# Nanobody interface mutations against epoxyqueuosine reductase

Target, epoxyqueuosine reductase: MKFNVEKITQSLLEEGASLVGFADLSGLSPDITKSFPYAISIAVALNPAIIAKINNGPTADYFEEYKRVNLFLSDLGKFAAKLLFNHGYKSFPLEPTTENFNRKTLTTFLPHKTIATRAGLGWIGKSALLTTKQYGSAIRLTSVLTDCPLPTAEPNNKSQCGDCMVCVDSCPGHAPLGNNWDINHPRENFFNAFTCLETIIKLSKPVGIEGTVCGICIASCPWTQQYLTSHKPKSL

Starting nanobody, numbered sequentially along the chain: QLQLVESGGGLVQAGGSLRLSCTASGSVGFMGWFRQGPGKEREFVAVIEIESGSTYYVDSVKGRFTISRDNAKNTLYLQMNSLKSEDTAVYYCAAVRDLDSYRIYWGKGTRVTVSS

This is the structural model for those sequences.
């Protein structure tokens, strides 16, 4: 029986994935791809009622939702890996957060958001987050590396933020610099990861969160607001 | 899980120098130093992104402190020159995988005392 790769997408969506895409990794170093030529990119949308509450920084509910969705993404990655294995393909499900550095022999991670751009799911916003038309940046990501020949998407190489400055103006740490992401330029060109980290720690401490979550740039993004509006009862 | 082992703290006269070390038990995306002075909140001092080698410093230490790494030993250094009494603090090594990580790893801290 011929393997139908459209079943991969449908199966993941039925299991509760929000977006699924297929990436060609041939433009990336074999060291960081573990010599796999393809990946499945999987996104799960965060609860819009929770995201609506983080305009001024992280909440305990947001941290719990973040953890819940990460565990769910891990399960989705294992599900996809099993499906590929049952059809004779090799795979490697990456963890949604790169804890424990399971890749201790590597000095560089393959970011899930980079894979998602190769999979056509979205672009990297001025906020340095994957931004999608469907959910803004209110998503979490995982990926599964594979040798399965997938119908890979046309990759996104450039930002679709245009002239929007909302996350630039909203960030208390001034981490977004105002420049648009481009695949050929480093993150430092458009985003200050260091002031972001400082801000996350400062904002998380008063609410008792021991983690690196913030959410201001997620909630403020117009693409995220579009998602939130679609899932809110109208006021009146 | 990930362990951070610090050394190099001590007593030094104003204008002097100290070098702090922090060894990580595994690879991380970022490593850095924070400090907590008497009666103050813990504050950021310096950080390095391991992949790129890019560094960032709080303004009060720019030109006086240098962060560096030895990737082969998973060791982070903070060279502190021209020390001032306001640099007196407990210095903490910290590490994170990336900005999406929900876990910050902290060392136990090493005390730096700068006397007049």
């Amino acid at each position: 029986m011929k393997f139908n790769v459209e079943k991969i997408t449908q199966s993941l969506l039925e299991e509760g994935a929000s977006l699924v895409g297929f990436a060609d990794l041939s433009g990336l170093s074999p060291d960081i791809t573990k010599s796999f030529p393809y990946a499945i990119s999987i996104a799960v949308a965060l609860n819009p009622a929770i995201i609506a509450k983080i305009n001024n920084g992280p909440t305990a509910d947001y941290f719990e939702e973040y953890k819940r969705v990460n565990l769910f993404l891990s399960d989705l990655g294992k599900f996809a890996a099993k499906l590929l294995f049952n059809h004779g393909y090799k795979s490697f499900p990456l963890e949604p957060t790169t804890e424990n550095f399971n890749r201790k022999t590597l000095t560089t991670f393959l970011p899930h958001k980079t894979i998602a751009t190769r999979a056509g799911l979205g672009w990297i916003g001025k906020s340095a987050l994957l931004t999608t038309k469907q959910y803004g940046s209110a998503i979490r990501l995982t990926s599964v590396l594979t040798d399965c020949p997938l119908p890979t998407a046309e990759p996104n190489n450039k930002s679709q933020c245009g002239d929007c400055m909302v996350c630039v103006d909203s960030c208390p740490g001034h981490a977004p610099l105002g420049n648009n992401w481009d695949i050929n330029h480093p993150r430092e060109n458009f985003f200050n990861a260091f002031t972001c980290l400082e801000t996350i720690i400062k904002l998380s401490k008063p609410v008792g969160i021991e983690g690196t979550v913030c959410g201001i740039c997620i909630a403020s993004c117009p693409w995220t607001q579009q998602y939130l509006t679609s899932h809110k009862p109208k006021s009146l | 899980q990930l362990q951070l082992v610090e050394s190099g703290g001590g007593l030094v006269q104003a204008g002097g120098s100290l070098r702090l070390s922090c060894t990580a038990s595994g690879s991380v995306g970022f490593m850095g130093w924070f400090r907590q002075g008497p009666g103050k909140e813990r504050e950021f001092v310096a950080v390095i992104e391991i992949e790129s080698g890019s560094t960032y410093y709080v303004d009060s230490v720019k030109g006086r402190f240098t962060i560096s790494r030895d990737n082969a030993k998973n060791t982070l250094y903070l060279q502190m020159n021209s020390l001032k009494s306001e640099d007196t603090a407990v210095y903490y090594c910290a590490a994170v995988r990336d900005l999406d990580s929900y876990r910050i790893y902290w060392g136990k801290g090493t005390r730096v005392t700068v006397s007049s």

All structures and effects on binding described here were computed, not measured.

## The CDR3 loop and the CDR2 face

The first trial, L99Y, came out behind the starting design in the prediction, so the starting design remained the reference. In CDR3, the binder's third antigen-binding loop, L99 had rested on the target's helical residues A193 and L197. The tyrosine variant could not be placed reliably, perhaps because a larger ring with a polar tip fitted this nonpolar spot poorly.

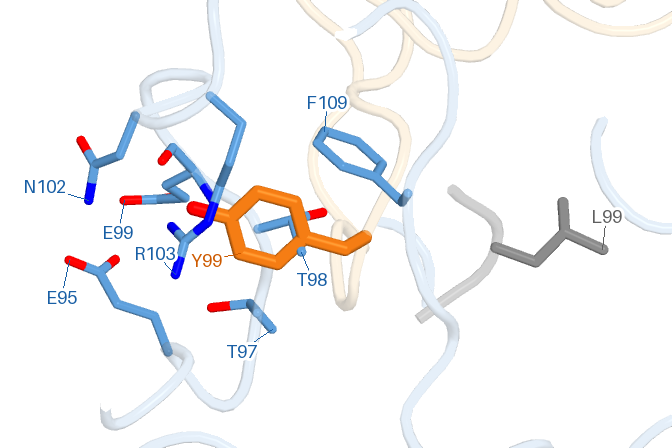
L99Y laid onto the earlier design's pose, with the old side chain gray, the new one orange and target residues, including T97, E99 and F109, blue. Here and below, any dashes link polar atoms that lie close in one sampled model; the text counts only contacts that most of the models share.

S54E/S101D scored about level with the reference and was not kept. In CDR2, binder position 54 stayed against target F194 but exchanged a hydrogen bond to target E188 for a close approach of like charges. Binder position 101 moved its backbone hydrogen bonding from target T212 to Y66, while binder Y102 picked up a backbone bond to T212. Gains and losses may have cancelled.

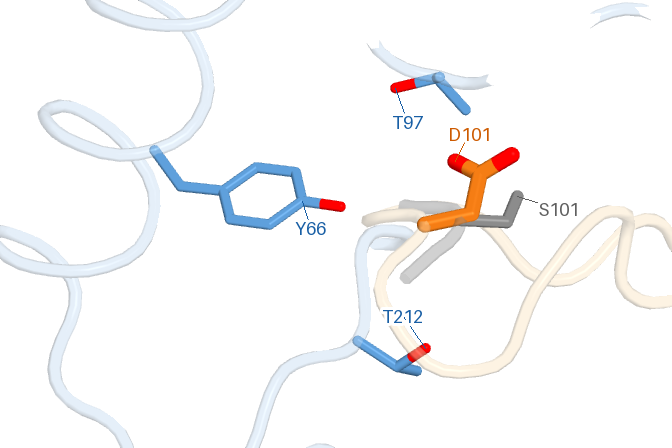
S101D with target Y66, T97 and T212.

E51R/Y56S was predicted to diminish binding. Binder E51 had touched target T108, and binder Y56 had covered target F194 and T195. The variant gave no dependable binding geometry. Removing an aromatic ring from the F194 patch was a plausible cause, although the charge reversal could also have contributed.

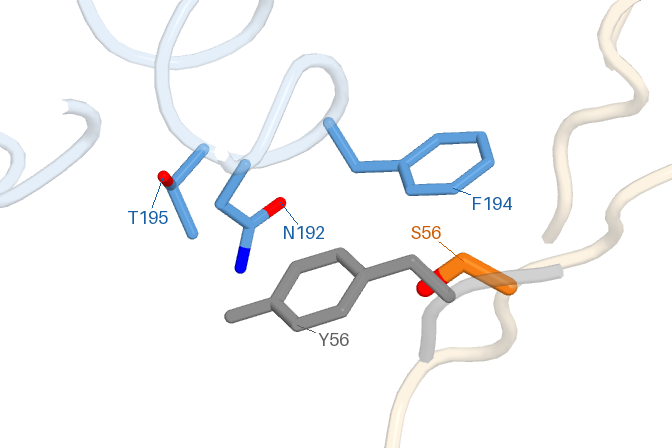
Y56S with target N192, F194 and T195.

## Around target F101 and R140

V28P/E51S/R97P came out ahead in the prediction and became the reference. In CDR1, binder P28 packed against target F101, which valine had only grazed. Binder P97 kept the arginine's contact with that ring but not with target E99, and binder S51 hardly reached target T108. Elsewhere, binder L2 joined the F101 contact and binder Y56 gained a hydrogen bond to target E198. Prolines stiffen loops and sit well against aromatic rings, which may have helped, but no mutation was tested alone.

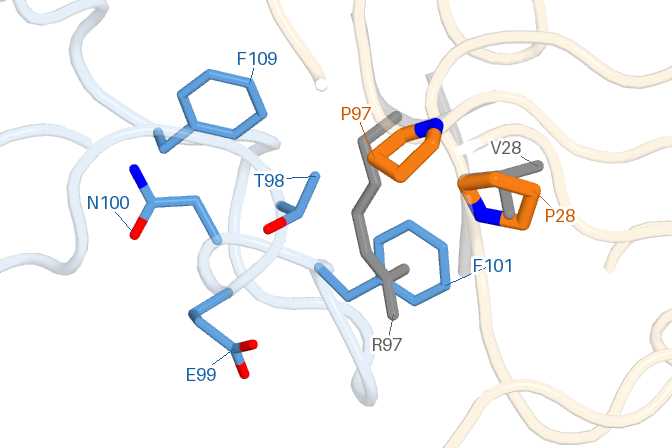
R97P and V28P with target E99, F101 and F109.

S27T/D100I was inferior by the score. Binder S27 had made no lasting contact, and threonine merely brushed target F101 and T107. Binder I100 retained the backbone hydrogen bond to target R140 and added one to target Y66, so the contacts did not explain the decline. Losing a negative charge near R140 was one possibility.

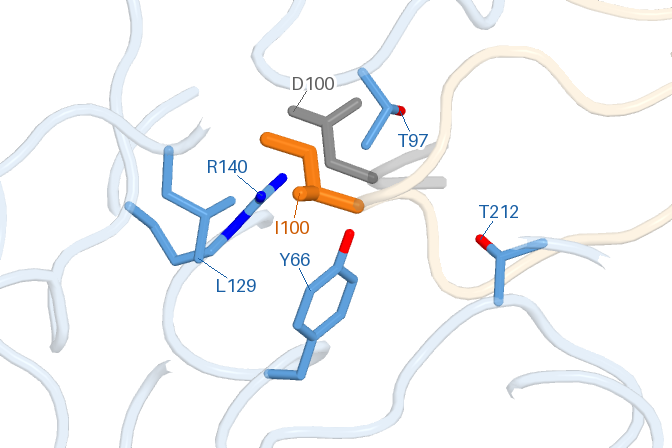
D100I with target Y66, L129 and R140.

## CDR3 along target L197, I201 and T212

P28V/D98A/I104L fell far behind in the prediction. It removed the binder proline lying on target F101, an aspartate that only skimmed target F109 and T212, and an isoleucine seated on target I201, G211 and T212. With no trustworthy model of the new complex, the loss could not be assigned to any one mutation.

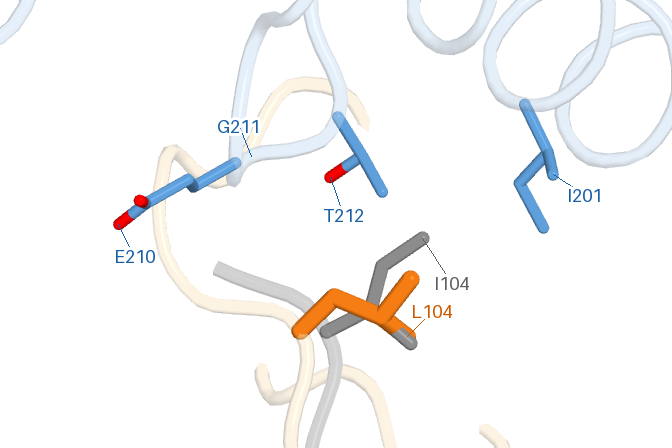
I104L with target I201, E210, G211 and T212.

On its own, L99S was expected to hurt binding badly. Serine is too short and polar to reproduce the binder leucine's packing on target A193 and L197, and the variant's placement was uncertain. Together with L99Y, this suggested that the site favored a medium-sized aliphatic side chain.

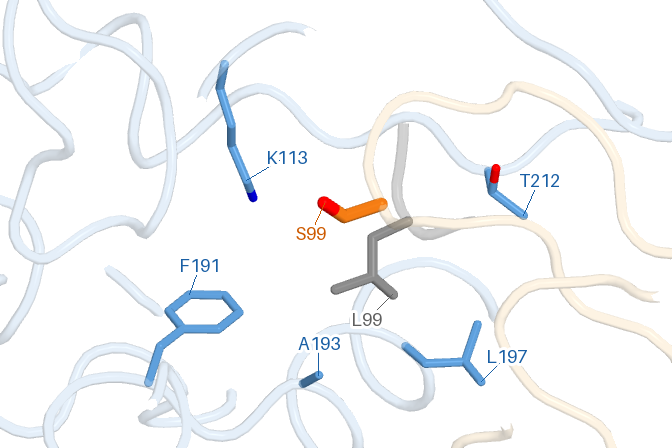
L99S with target F191, A193, L197 and T212.

The prediction put V96F behind the reference. Binder F96 kept the valine's contacts with target L197 and T212 and also reached I201, while binder Y102 gained a backbone bond to target G211. However, binder D100 lost its backbone bond to target R140, and binder I104 lost contact with G211. The bulkier ring appeared to gain packing at the cost of shifting the rest of the loop.

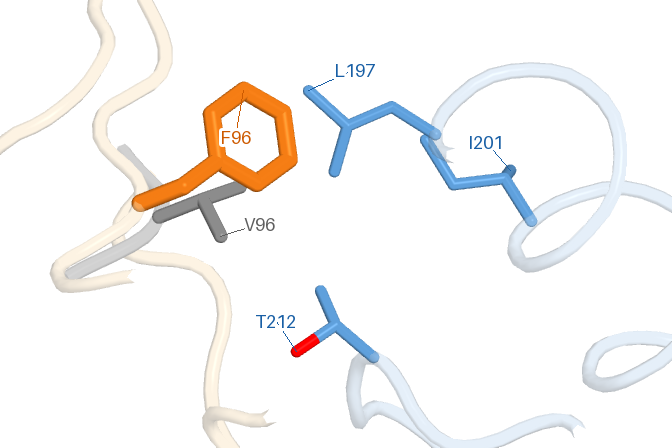
V96F with target L197, I201 and T212.

P97W/D100Y was predicted to diminish binding sharply. Binder P97 had lain against target F101, and binder D100 had made a backbone hydrogen bond with target R140. No convincing arrangement emerged for the variant. Two large aromatics may have crowded the loop, or losing proline may have loosened its shape.

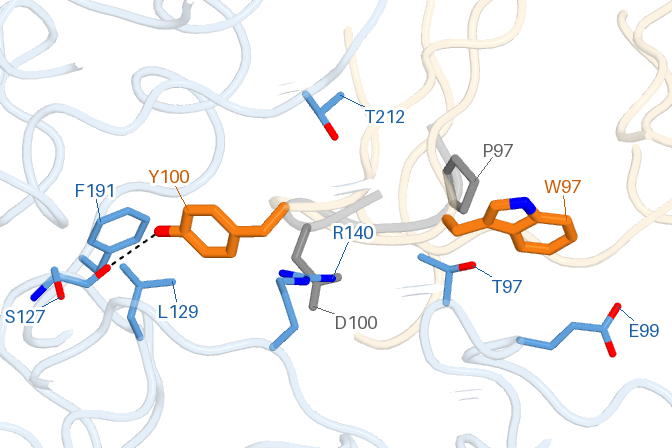
D100Y and P97W with target T97, E99, R140 and T212.

Y102D/I104L was superior by the score, and both mutations were carried forward. Binder D102 made a backbone hydrogen bond to target Y66 in place of the tyrosine's packing. Binder L104 stayed on target I201 and T212, left G211 and formed a backbone-to-backbone bond with target E210. These bonds may have outweighed the loss of the one between binder D100 and target R140. I104L had also been part of a much inferior triple mutant, so its own contribution remained unclear.

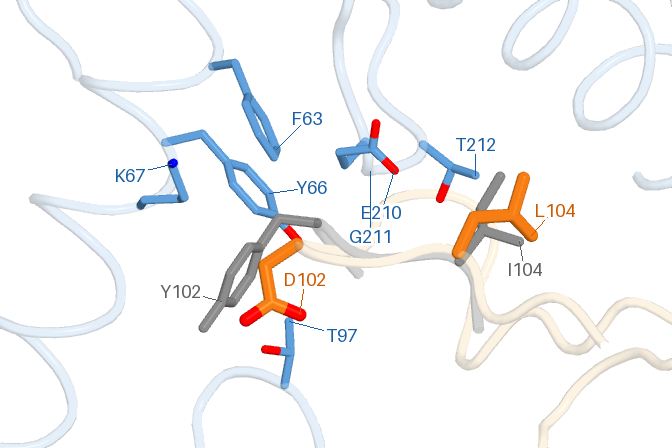
Y102D and I104L with target Y66, K67, E210 and T212.

## CDR1 and neighboring loops, from target F194 to R103

F30R/A95G came out far behind the new reference in the prediction. Binder F30 had nestled against target A193, F194 and L197, whereas binder A95 had no persistent target contact. The variant could not be positioned with confidence. Placing a charge on that hydrophobic patch was probably costly, and glycine may also have made the base of CDR3 too flexible.

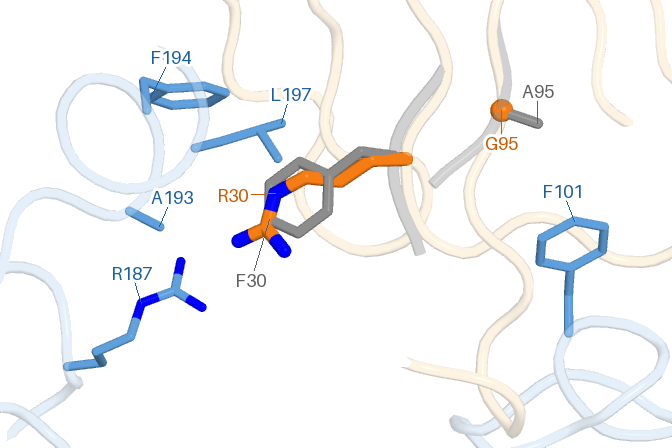
F30R and A95G laid onto the earlier design's pose, with target R187, A193, F194 and L197.

I50W was predicted to boost binding and joined the reference. In CDR2, binder I50 had not steadily engaged the target, but tryptophan reached target F101. This single mutation isolated the gain, which most likely came from laying a broad aromatic surface against the phenylalanine ring.

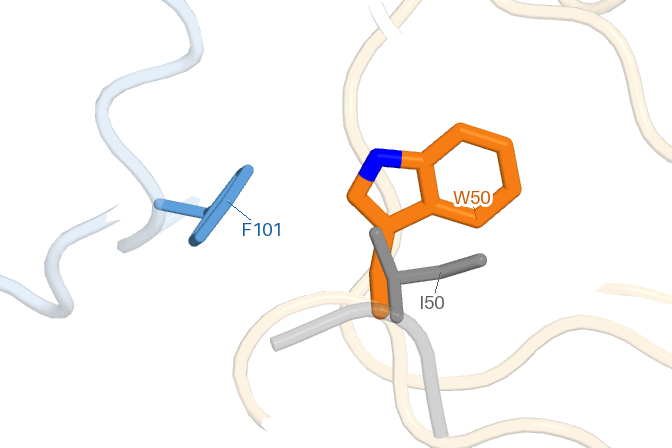
I50W with target F101.

Next door, S51Y left the score essentially unchanged, and serine was retained. Binder S51 by then touched target F101 and hydrogen-bonded to target T108. Tyrosine replaced these contacts with packing on T108, while binder V96 lost touch with target T212. The position seemed to accept either way of meeting the threonine.

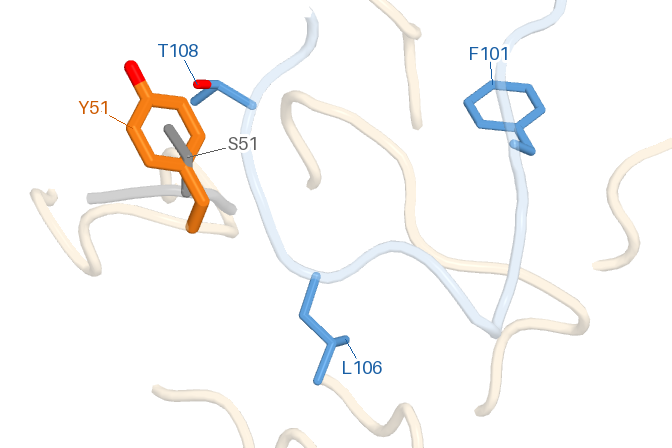
S51Y with target F101, L106 and T108.

F30Y/D100E was expected to help, and the pair was adopted. Binder Y30 kept a ring on target F194 and L197, gave up A193 and gained a hydrogen bond to target R187. Binder E100 preserved the contacts with target Y66 but lacked the salt bridge to target R140 that aspartate had made in the preceding reference. Binder N71 also bonded to the backbone of target R103, and binder L99 gained packing on L197, as binder V96 left target T212. The added hydroxyl was an appealing explanation, though the two mutations were not separated.

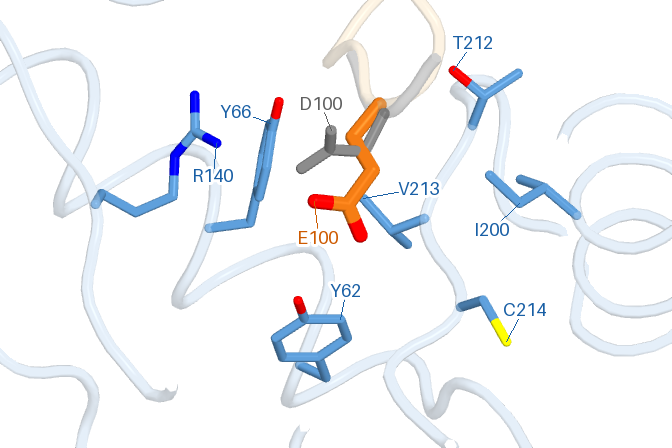
D100E with target Y62, Y66, R140 and T212.

S27Y was far inferior by the score and was dropped. Binder S27 had come to pack against target R103 and hydrogen-bond to it. Tyrosine kept the packing and reached target L106 but lost the bond. Although binder Y105 gained a hydrogen bond to target E99, binder W50 and S51 both came away from target F101, and binder Y56 from target T195. The large ring may have levered CDR2 out of position.

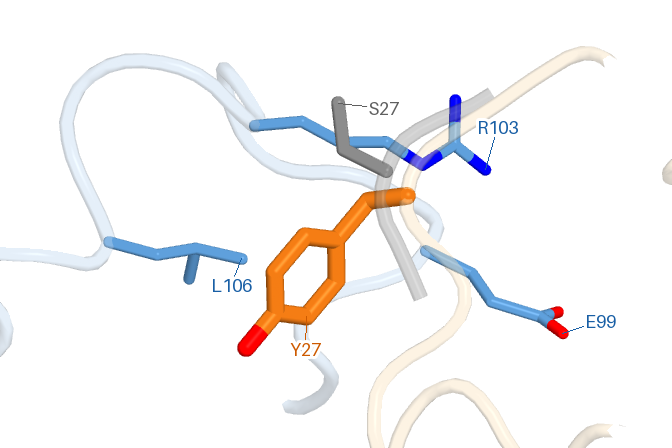
S27Y with target E99, R103 and L106.

## The whole interface

The best design carried V28P/F30Y/I50W/E51S/R97P/D100E/Y102D/I104L. It came out far ahead of the starting nanobody in the prediction, with a confidently modelled interface.

Final sequence: QLQLVESGGGLVQAGGSLRLSCTASGSPGYMGWFRQGPGKEREFVAVIEWSSGSTYYVDSVKGRFTISRDNAKNTLYLQMNSLKSEDTAVYYCAAVPDLESDRLYWGKGTRVTVSS

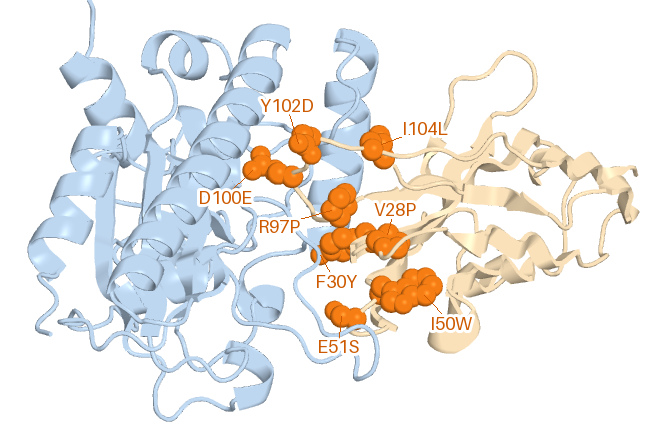
The final complex, with the target pale blue, the binder pale orange and side chains that differ from the start shown as orange spheres.

The predictions favored hydrophobic cover for the target's helical surface at A193, F194, L197 and I201. On the binder, this meant aromatics at 30 and 56, valine at 96 and leucine at 99, supported by framework F34 and V47. Polar contacts lined the patch: binder Y30 and E49 engaged target R187, and binder Y56 bonded to target E198.

At the target's F101–R103 loop, the predictions favored tryptophan at binder position 50 and a small hydrogen-bonding serine at 27, while position 51 tolerated serine or tyrosine. Along target Y66 and E210–T212, CDR3 made backbone hydrogen bonds, with acidic residues at binder positions 100 and 102 and leucine at 104. Those residues, like the prolines at 28 and 97, were favored only in combinations.

The clearest things to avoid were serine or tyrosine at binder position 99 and bulky rings at 27 or 96, which added local contacts while others were lost. Combined mutations also argued, less directly, against arginine at 30, a small residue at 56 and large aromatics at 97 and 100.